Designing a minibinder against a putative DNA primase/helicase

The starting design is a 64-residue minibinder that lays its first helix against a putative DNA primase/helicase from Pseudomonadota, with its second helix touching one edge of the site.

Target, possibly one domain of the protein: MLTLAPEAKAAWVEYHNEIEKELASGGELYDVRDVASKSADNVARLATLFQIFEHGMGSAVRVEFVEAASRITAWHLNEARRFFGELALPAELADVARLDTWLIDYCRREQTYLVPVAKLQQGGPGGLRSKASIEAALRELEELGRARLVRDGKKKMVAVNPWLLSKEGNNGAC

Starting binder: SSRANIARILELAFLRIVRDIRRGGMSREEIRQRAEILIRAAERSGFLEEAREFRRYFEGVLRQ

A model of the two together, with the target as the first chain:
């Protein structure tokens, strides 16, 4: 396990402190705070990989690799900030949108309007792995009239609104 | 991510505003403000037809 050289640690702390200033309400990173809060750890991980690739595992991470990793990570973070700032949309709808798309695609492919929750947990969109996260996203879709959680005997199912599955000229079946 | 996901986010955001209008409790100024944020987001992301449809809808709502 590699450590940061003293000057590399100072550079990392400075990056972390700059990020923390911008995470506060009114800061430039507030809208992307989930991504931003992990960025200092990502800098350290990336810098460690650069060190290992260049010099092996026998020495501390040098400052030039922390600085390089910081530039790369800051560029990616600014791209994320640009997307959310330009869209001015709630970031929490990203997961809901992925679930909505996945459900519609599944129903059209399987010719059904009922999706077993087990299938969703096993093969659903990334980031929606836990029962709690799936149920939170489904509650949003239910509030919008697009889907709802139902029971078919002992099994929990997602009932997708059949109107969303209709194509021109079809019988309205899923 | 992807452009298709952005389009779906815009659609869901539109539906949230419509739901909230139907439930009541939003002033006309709140409706105008939320609608303008959505319309600008659609325009900036290159969904110009959707932005025009959103504008038409909300102008109708605000006109009574």
């Amino acid at each position: 396990m590699l450590t940061l050289a003293p000057e590399a640690k100072a550079a990392w702390v400075e990056y972390h402190n700059e990020i923390e200033k911008e995470l506060a309400s009114g800061g430039e990173l507030y809208d992307v705070r989930d991504v931003a809060s992990k960025s200092a750890d990502n800098v350290a991980r990336l810098a460690t990989l650069f060190q290992i690739f260049e010099h092996g595992m026998g020495s501390a991470v040098r400052v030039e690799f922390v600085e390089a990793a910081s530039r790369i990570t800051a560029w990616h973070l600014n791209e994320a900030r640009r997307f959310f700032g330009e869209l001015a949309l709630p970031a929490e709808l990203a997961d809901v949108a992925r679930l909505d798309t996945w459900l519609i695609d599944y129903c059209r492919r399987e010719q059904t309007y009922l999706v077993p929750v087990a299938k969703l947990q096993q093969g659903g969109p990334g980031g929606l792995r836990s029962k709690a996260s799936i149920e939170a996203a489904l509650r949003e879709l239910e509030e919008l009239g697009r889907a709802r959680l139902v029971r078919d005997g002992k099994k929990k199912m997602v009932a997708v609104n059949p109107w969303l599955l209709s194509k021109e000229g079809n019988n309205g079946a899923c | 991510s992807s452009r298709a996901n952005i389009a779906r986010i815009l659609e869901l955001a539109f539906l949230r505003i419509v739901r909230d209008i139907r439930r009541g409790g939003m002033s006309r100024e709140e409706i105008r403000q939320r609608a303008e944020i959505l319309i600008r987001a659609a325009e900036r992301s290159g969904f110009l037809e959707e932005a025009r449809e959103f504008r038409r809808y909300f102008e109708g709502v605000l006109r009574q």

The binder's Ile6, Ile9, Leu10, Leu12 and Ala41 cover a nonpolar stretch of the target running from Leu87 to Ala97. Nearby, binder arginines pair with target carboxylates, and the binder's Glu11 pairs with the target's Arg146. All structures and binding effects here are computed, not measured, and may be mistaken. Each variant is compared with the parent sequence, the best design up to that point.

What does E11D/L12F/R23A/R44K do? The binder's Glu11 and Arg23 form salt bridges with the target's Arg146 and Glu143, Leu12 nestles among Leu93, Val96, Ala97, Leu144 and Arg146, and Arg44 grazes Gly85 and Glu86. Predicted affinity decreases sharply, and the variant cannot be placed reliably. A phenyl ring may crowd Leu12's niche, though shortening or removing the charged side chains could matter as much.

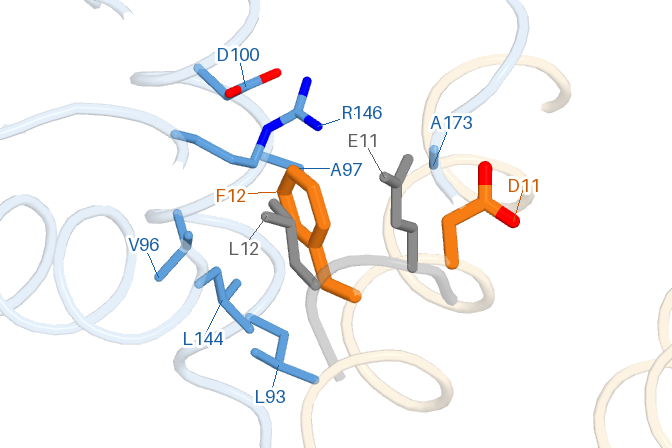
L12F and E11D near the target's Leu93, Val96, Ala97 and Arg146, with old side chains gray, new ones orange and target residues blue. Each close-up shows one of several predicted models, with close polar atoms joined by dashes; the discussion ignores those that don't recur across predictions.

How does L10A/E11H/L15M/L38I fare? The binder's Leu10 rests on the target's Leu89, Glu11 and Leu15 both meet Arg146, and Leu38 has no lasting partner. Computed binding goes down. Ala10 and Met15 keep their neighbours and Ile38 stays clear, but His11 only brushes Arg146. The lost salt bridge and smaller nonpolar surface at position 10 are possible costs.

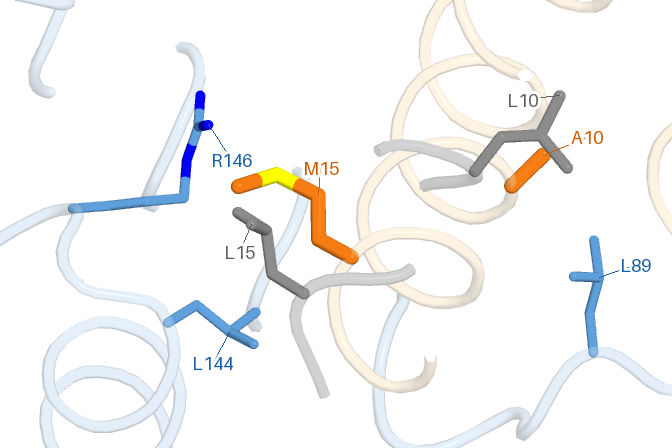
L15M and L10A with the target's Leu89, Leu144 and Arg146.

What follows from R8I/R16W/I37Y/R44F? The binder's Arg8 lies over the target's Ala97, pairs with Asp100 and hydrogen-bonds to Thr101. Arg16 bridges Glu92 and Glu140 while leaning on Leu93, and Ile37 and Arg44 skim the region from Gly85 to Ala88. Predicted affinity decreases greatly, with no dependable bound structure. Removing three positive charges probably suits this acidic surface poorly.

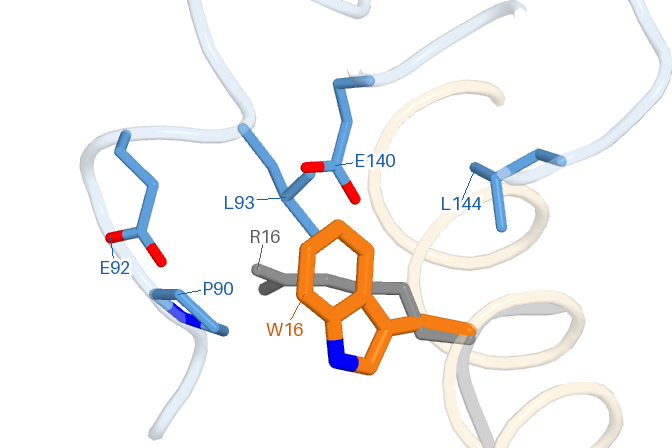
R16W, overlaid on the parent's pose, with the target's Glu92, Leu93 and Glu140.

What about S2M/N5H? The binder's Ser2 makes no regular contact, and Asn5 just reaches the target's Ala94, Ala97 and Arg98. Predicted affinity increases, and this becomes the parent sequence. Met2 now touches the target's Val35 and His5 sits against Ala94 and Arg98, although Leu12 loses Leu144. The larger side chains plausibly extend the buried surface toward the start of the helix.

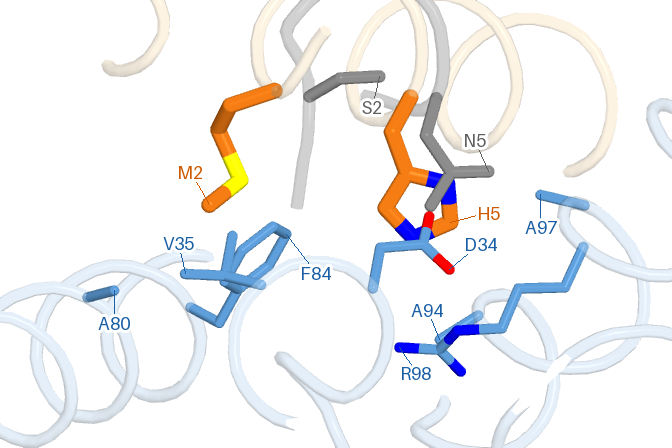
N5H and S2M with the target's Val35, Ala94 and Arg98.

How does H5I/L12I compare? The binder's His5 contacts the target's Ala94 and Arg98, and Leu12 contacts Val96, Ala97 and Arg146. Computed binding goes down. Ile5 makes only glancing contacts, and Ile12 keeps Val96 but trades its other partners for Leu144. Both new residues branch next to the backbone, which may fit these spots less well, despite added contacts from the binder's Ala13 and Arg16.

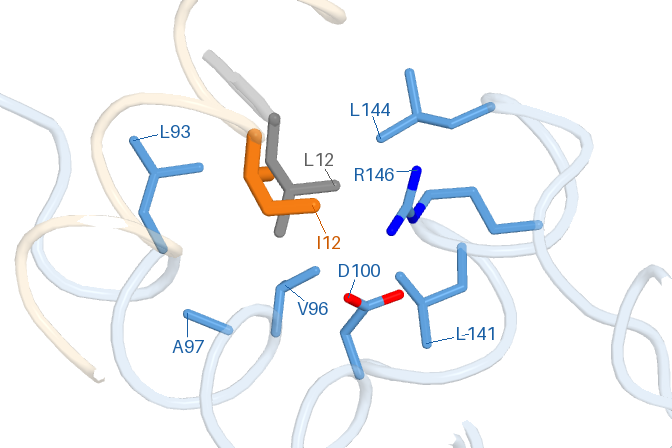
L12I with the target's Val96, Ala97, Leu144 and Arg146.

What is the effect of L15A/A41V? In this parent, the binder's Leu15 lies against the target's Leu144, and Ala41 against Leu87. There is a large decrease in predicted affinity. Ala15 still meets Leu144, Val41 adds Glu86, and His5 loses Arg98. These contacts hardly explain so large a drop, though alanine covers less surface than leucine and valine may crowd the second helix's approach.

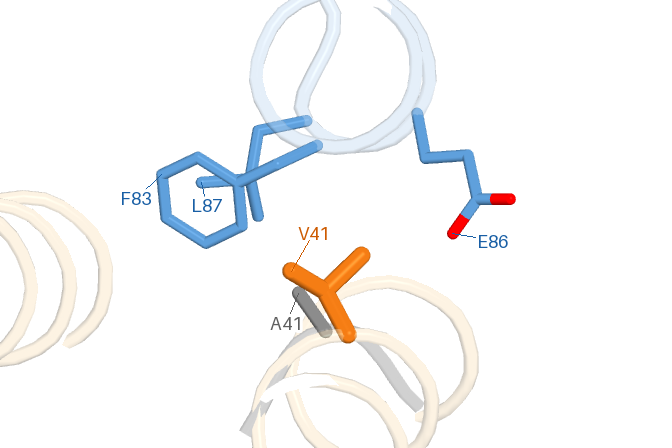
A41V with the target's Phe83, Glu86 and Leu87, the parent overlaid on the variant's pose.

What happens with L15S/R19E/I37V/A41S? The binder's Arg19 pairs with the target's Glu140 and Glu143 and shares Leu144 with Leu15, while Ile37 brushes Ala88 and Leu89 and Ala41 touches Leu87. Computed binding goes down steeply. Ser15 stays by Leu144, Val37 remains marginal and Ser41 hydrogen-bonds to the Leu87 backbone, but Glu19 loses both salt bridges. Placing an acid beside two target glutamates is a likely cause.

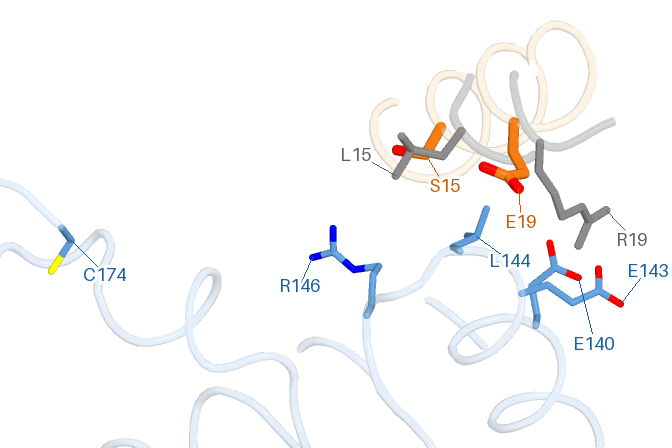
R19E and L15S with the target's Glu140, Glu143 and Leu144.

Where does H5R/L12F/R16Y/R19D lead? The binder's His5 and Leu12 lie along the target helix carrying Ala94 to Arg98, while Arg16 and Arg19 engage Glu92, Glu140 and Glu143. Predicted affinity decreases heavily, and no trustworthy arrangement emerges. The variant removes two arginines from the acidic patch, adds an acid there and puts a positive charge near the target's Arg98. Any of these, or the bulk of Phe12, could contribute.

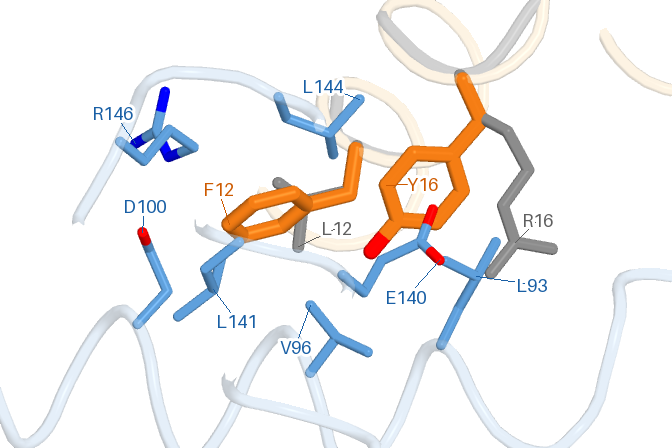
L12F and R16Y, overlaid on the parent's pose, with the target's Leu93, Val96, Glu140 and Leu144.

What does I6A/E11A change? The binder's Ile6 touches the target's Phe83 and Phe84, and Glu11 pairs with Arg146. Computed binding stays about level, so the parent is kept. Ala6 retains Phe83, Ala11 meets the target's terminal Cys174, and the binder's Met2 and His5 pick up Phe83 and Phe84. Neighbours may be compensating, and the Glu11 salt bridge appears dispensable here.

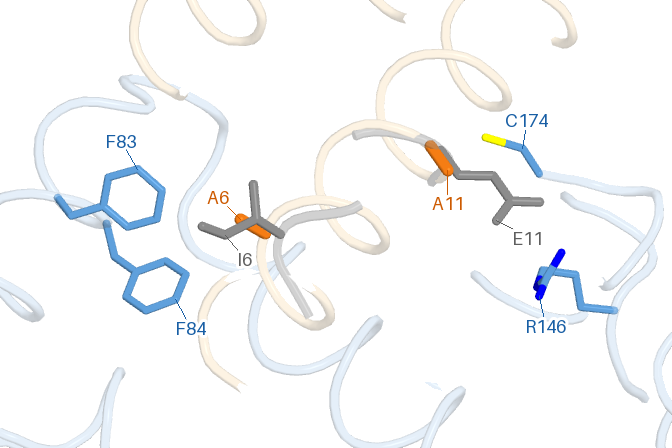
I6A and E11A with the target's Phe83, Phe84, Arg146 and Cys174.

And M2S/R8K? The binder's Met2 touches the target's Val35, and Arg8 engages Ala97, Asp100 and Thr101. Predicted affinity is essentially unchanged, and neither replacement is adopted. Ser2 almost loses Val35, while Lys8 gives up the Thr101 hydrogen bond but keeps the Asp100 salt bridge. This suggests that either positive residue serves at position 8 and that Met2 is not essential.

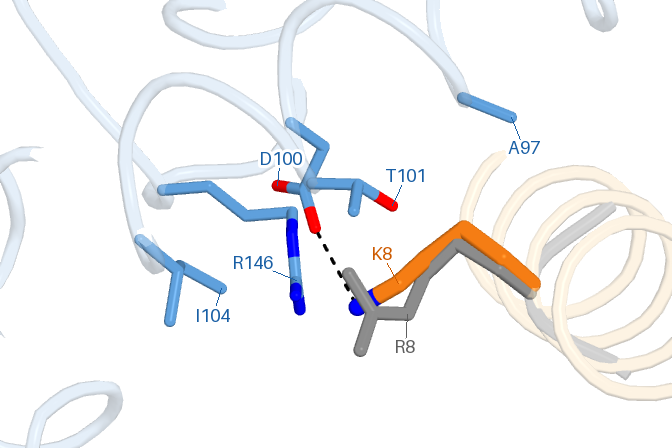
R8K with the target's Ala97, Asp100, Thr101 and Arg146.

What comes of I9G/R16S? The binder's Ile9 sits among the target's Phe84, Leu93 and Ala94, and Arg16 spans Glu92 and Glu140. Computed binding goes far down, leaving the bound position uncertain. Glycine removes a central nonpolar side chain and tends to loosen helices, while serine cannot replace the salt bridges. Both losses probably count.

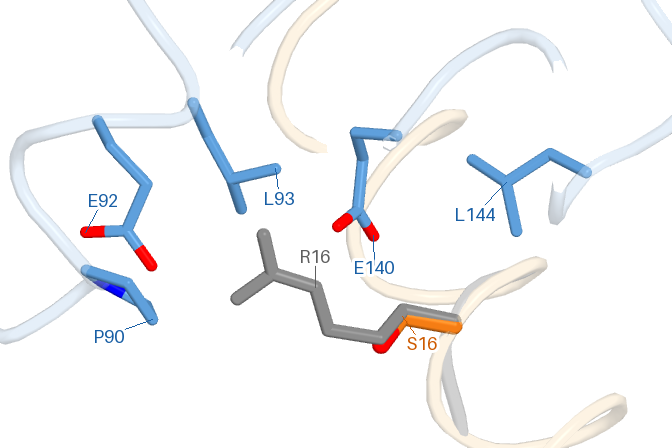
R16S, overlaid on the parent's pose, with the target's Glu92, Leu93 and Glu140.

How does H5L/I9V turn out? The binder's His5 meets the target's Ala94 and Arg98, and Ile9 meets Phe84, Leu93 and Ala94. Predicted affinity holds roughly steady, and the parent stays. Leu5 keeps Arg98 and Val9 keeps Leu93. Valine apparently preserves enough nonpolar contact, and position 5 does not seem to require histidine.

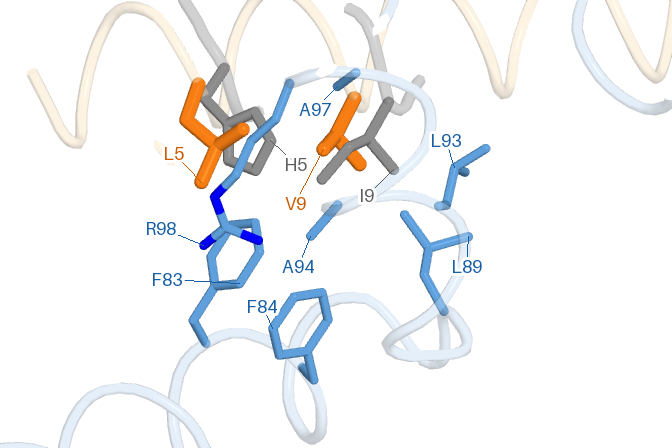
I9V and H5L with the target's Phe84, Leu93, Ala94 and Arg98.

What does L15F/R44T bring? The binder's Leu15 rests against the target's Leu144, and Arg44 lightly touches Phe83 and Glu86. Predicted affinity decreases by a wide margin. The binder shifts, with Phe15 scarcely reaching Leu144 and Thr44 settling on Phe83, while Ile6 loses Phe83 and Ala41 loses Leu87. Either replacement might cause the shift, which seems to sacrifice useful packing.

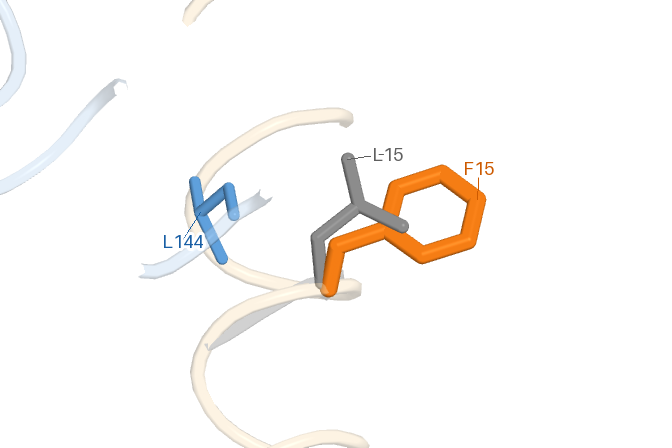
L15F with the target's Leu144, the parent overlaid on the variant's pose.

What results from I6T/I9V/A13Y/R28K? The binder's Ile6 touches the target's Phe83 and Phe84, Ile9 touches Phe84, Leu93 and Ala94, Ala13 just reaches Leu89 and Leu93, and Arg28 is out of contact. Computed binding goes up, and all four replacements enter the parent sequence. Tyr13 spreads over Leu89, Pro90 and Leu93, Val9 and Leu10 both meet Leu89, and Thr6 and Lys28 have no regular partner. The ring plausibly covers surface that alanine left open, though its contribution is not isolated.

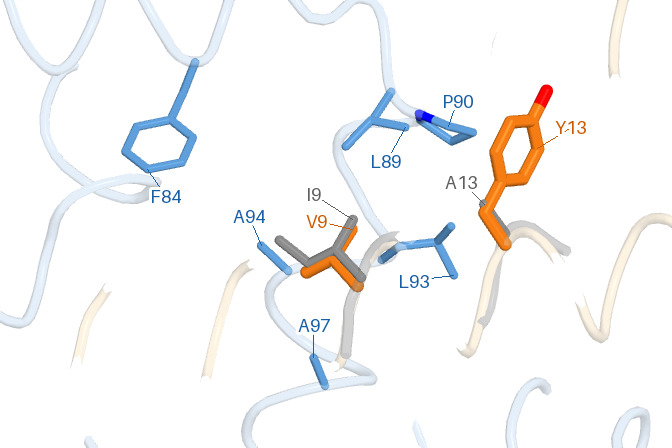
I9V and A13Y with the target's Leu89, Pro90 and Leu93.

How does A4N/R16F perform? The binder's Ala4 is free of the target, while Arg16 pairs with Glu92 and Glu140 and leans on Leu93. Predicted affinity decreases markedly. Asn4 also makes no contact. Phe16 touches Leu93, Glu140 and Leu144, but both salt bridges vanish, and Leu10, Arg19 and Ala41 each lose a contact. Nonpolar packing seems a poor substitute for charge here, consistent with the other variants that replace Arg16.

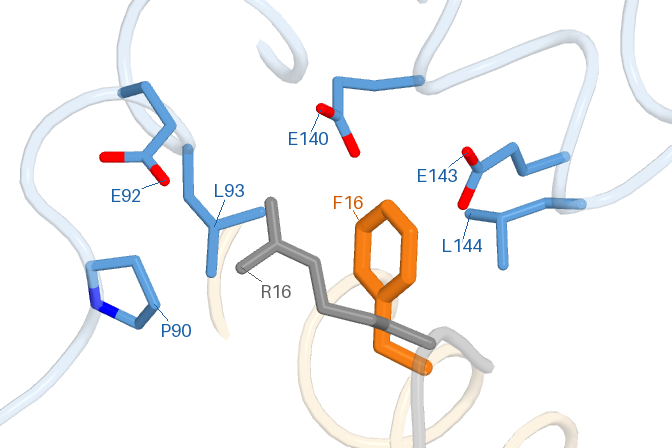
R16F with the target's Glu92, Leu93, Glu140 and Leu144.

What about R8K/L15E? The binder's Arg8 engages the target's Ala97, Asp100 and Thr101, and Leu15 lies against Leu144 and Arg146. Predicted affinity increases, making this the parent sequence. Lys8 keeps the Asp100 salt bridge, and Glu15 forms a new one with Arg146. Since R8K earlier accompanied little change, that new pair is the likelier source of the gain. The alanine, serine, methionine and phenylalanine tried at position 15 cannot supply it.

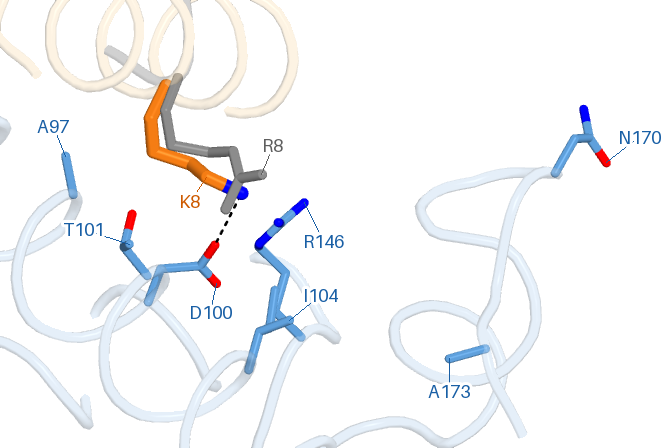
R8K with the target's Ala97, Asp100, Thr101 and Arg146.

What does R19T/R44F do? The binder's Arg19 pairs with the target's Glu140 and lies along Glu143 and Leu144, and Arg44 now holds Glu86 through a salt bridge and a backbone hydrogen bond. Computed binding goes down substantially. Thr19 only skims Glu143 and Leu144, and Phe44 turns to the target's Arg81. Losing charge pairs on both helices probably explains the drop.

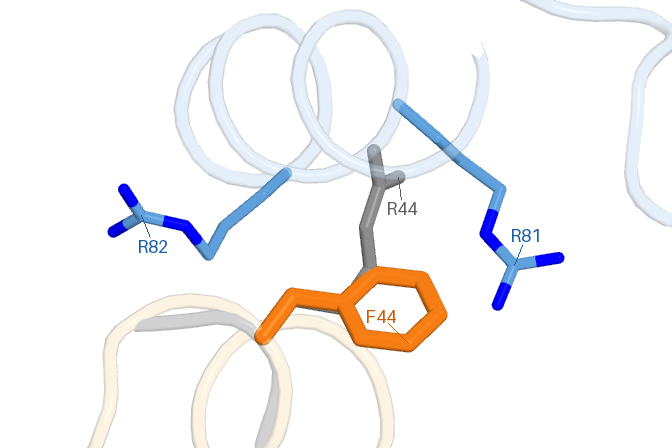
R44F with the target's Arg81 and Arg82, the parent overlaid on the variant's pose.

The best design overall carries S2M/N5H/I6T/R8K/I9V/A13Y/L15E/R28K. Its predicted affinity is far above that of the start, and its interface is modelled with confidence.

Final binder: SMRAHTAKVLELYFERIVRDIRRGGMSKEEIRQRAEILIRAAERSGFLEEAREFRRYFEGVLRQ

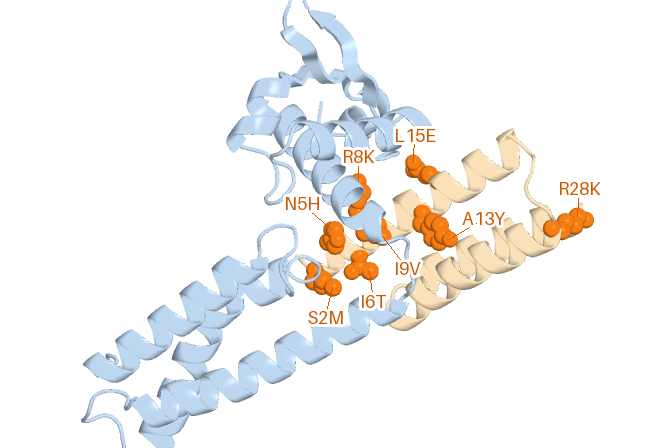
The final complex, with the target pale blue, the binder pale orange and side chains that differ from the start as orange spheres.

The predictions favor a nonpolar strip on the binder's first helix: valine or isoleucine at 9, leucine at 10 and 12, and tyrosine at 13, together covering the target's Leu89, Pro90, Leu93, Val96 and Ala97. Met2 and His5 extend that strip toward the target's Val35, Phe84 and Arg98, with some freedom of choice, and small Ala41 fits against Leu87 and Leu89.

Around the strip, they favor matched charges. The binder's Arg16 and Arg19 face the target's Glu92 and Glu140, Arg23 faces Glu143, lysine or arginine at 8 faces Asp100, and Arg44 faces Glu86. Glu15 pairs with the target's Arg146, as does the more expendable Glu11. The predictions argue most against removing the positive charge at 16 or 19. Glycine at 9 and phenylalanine at 12 or 15 also look best avoided, though each is tested only alongside other replacements.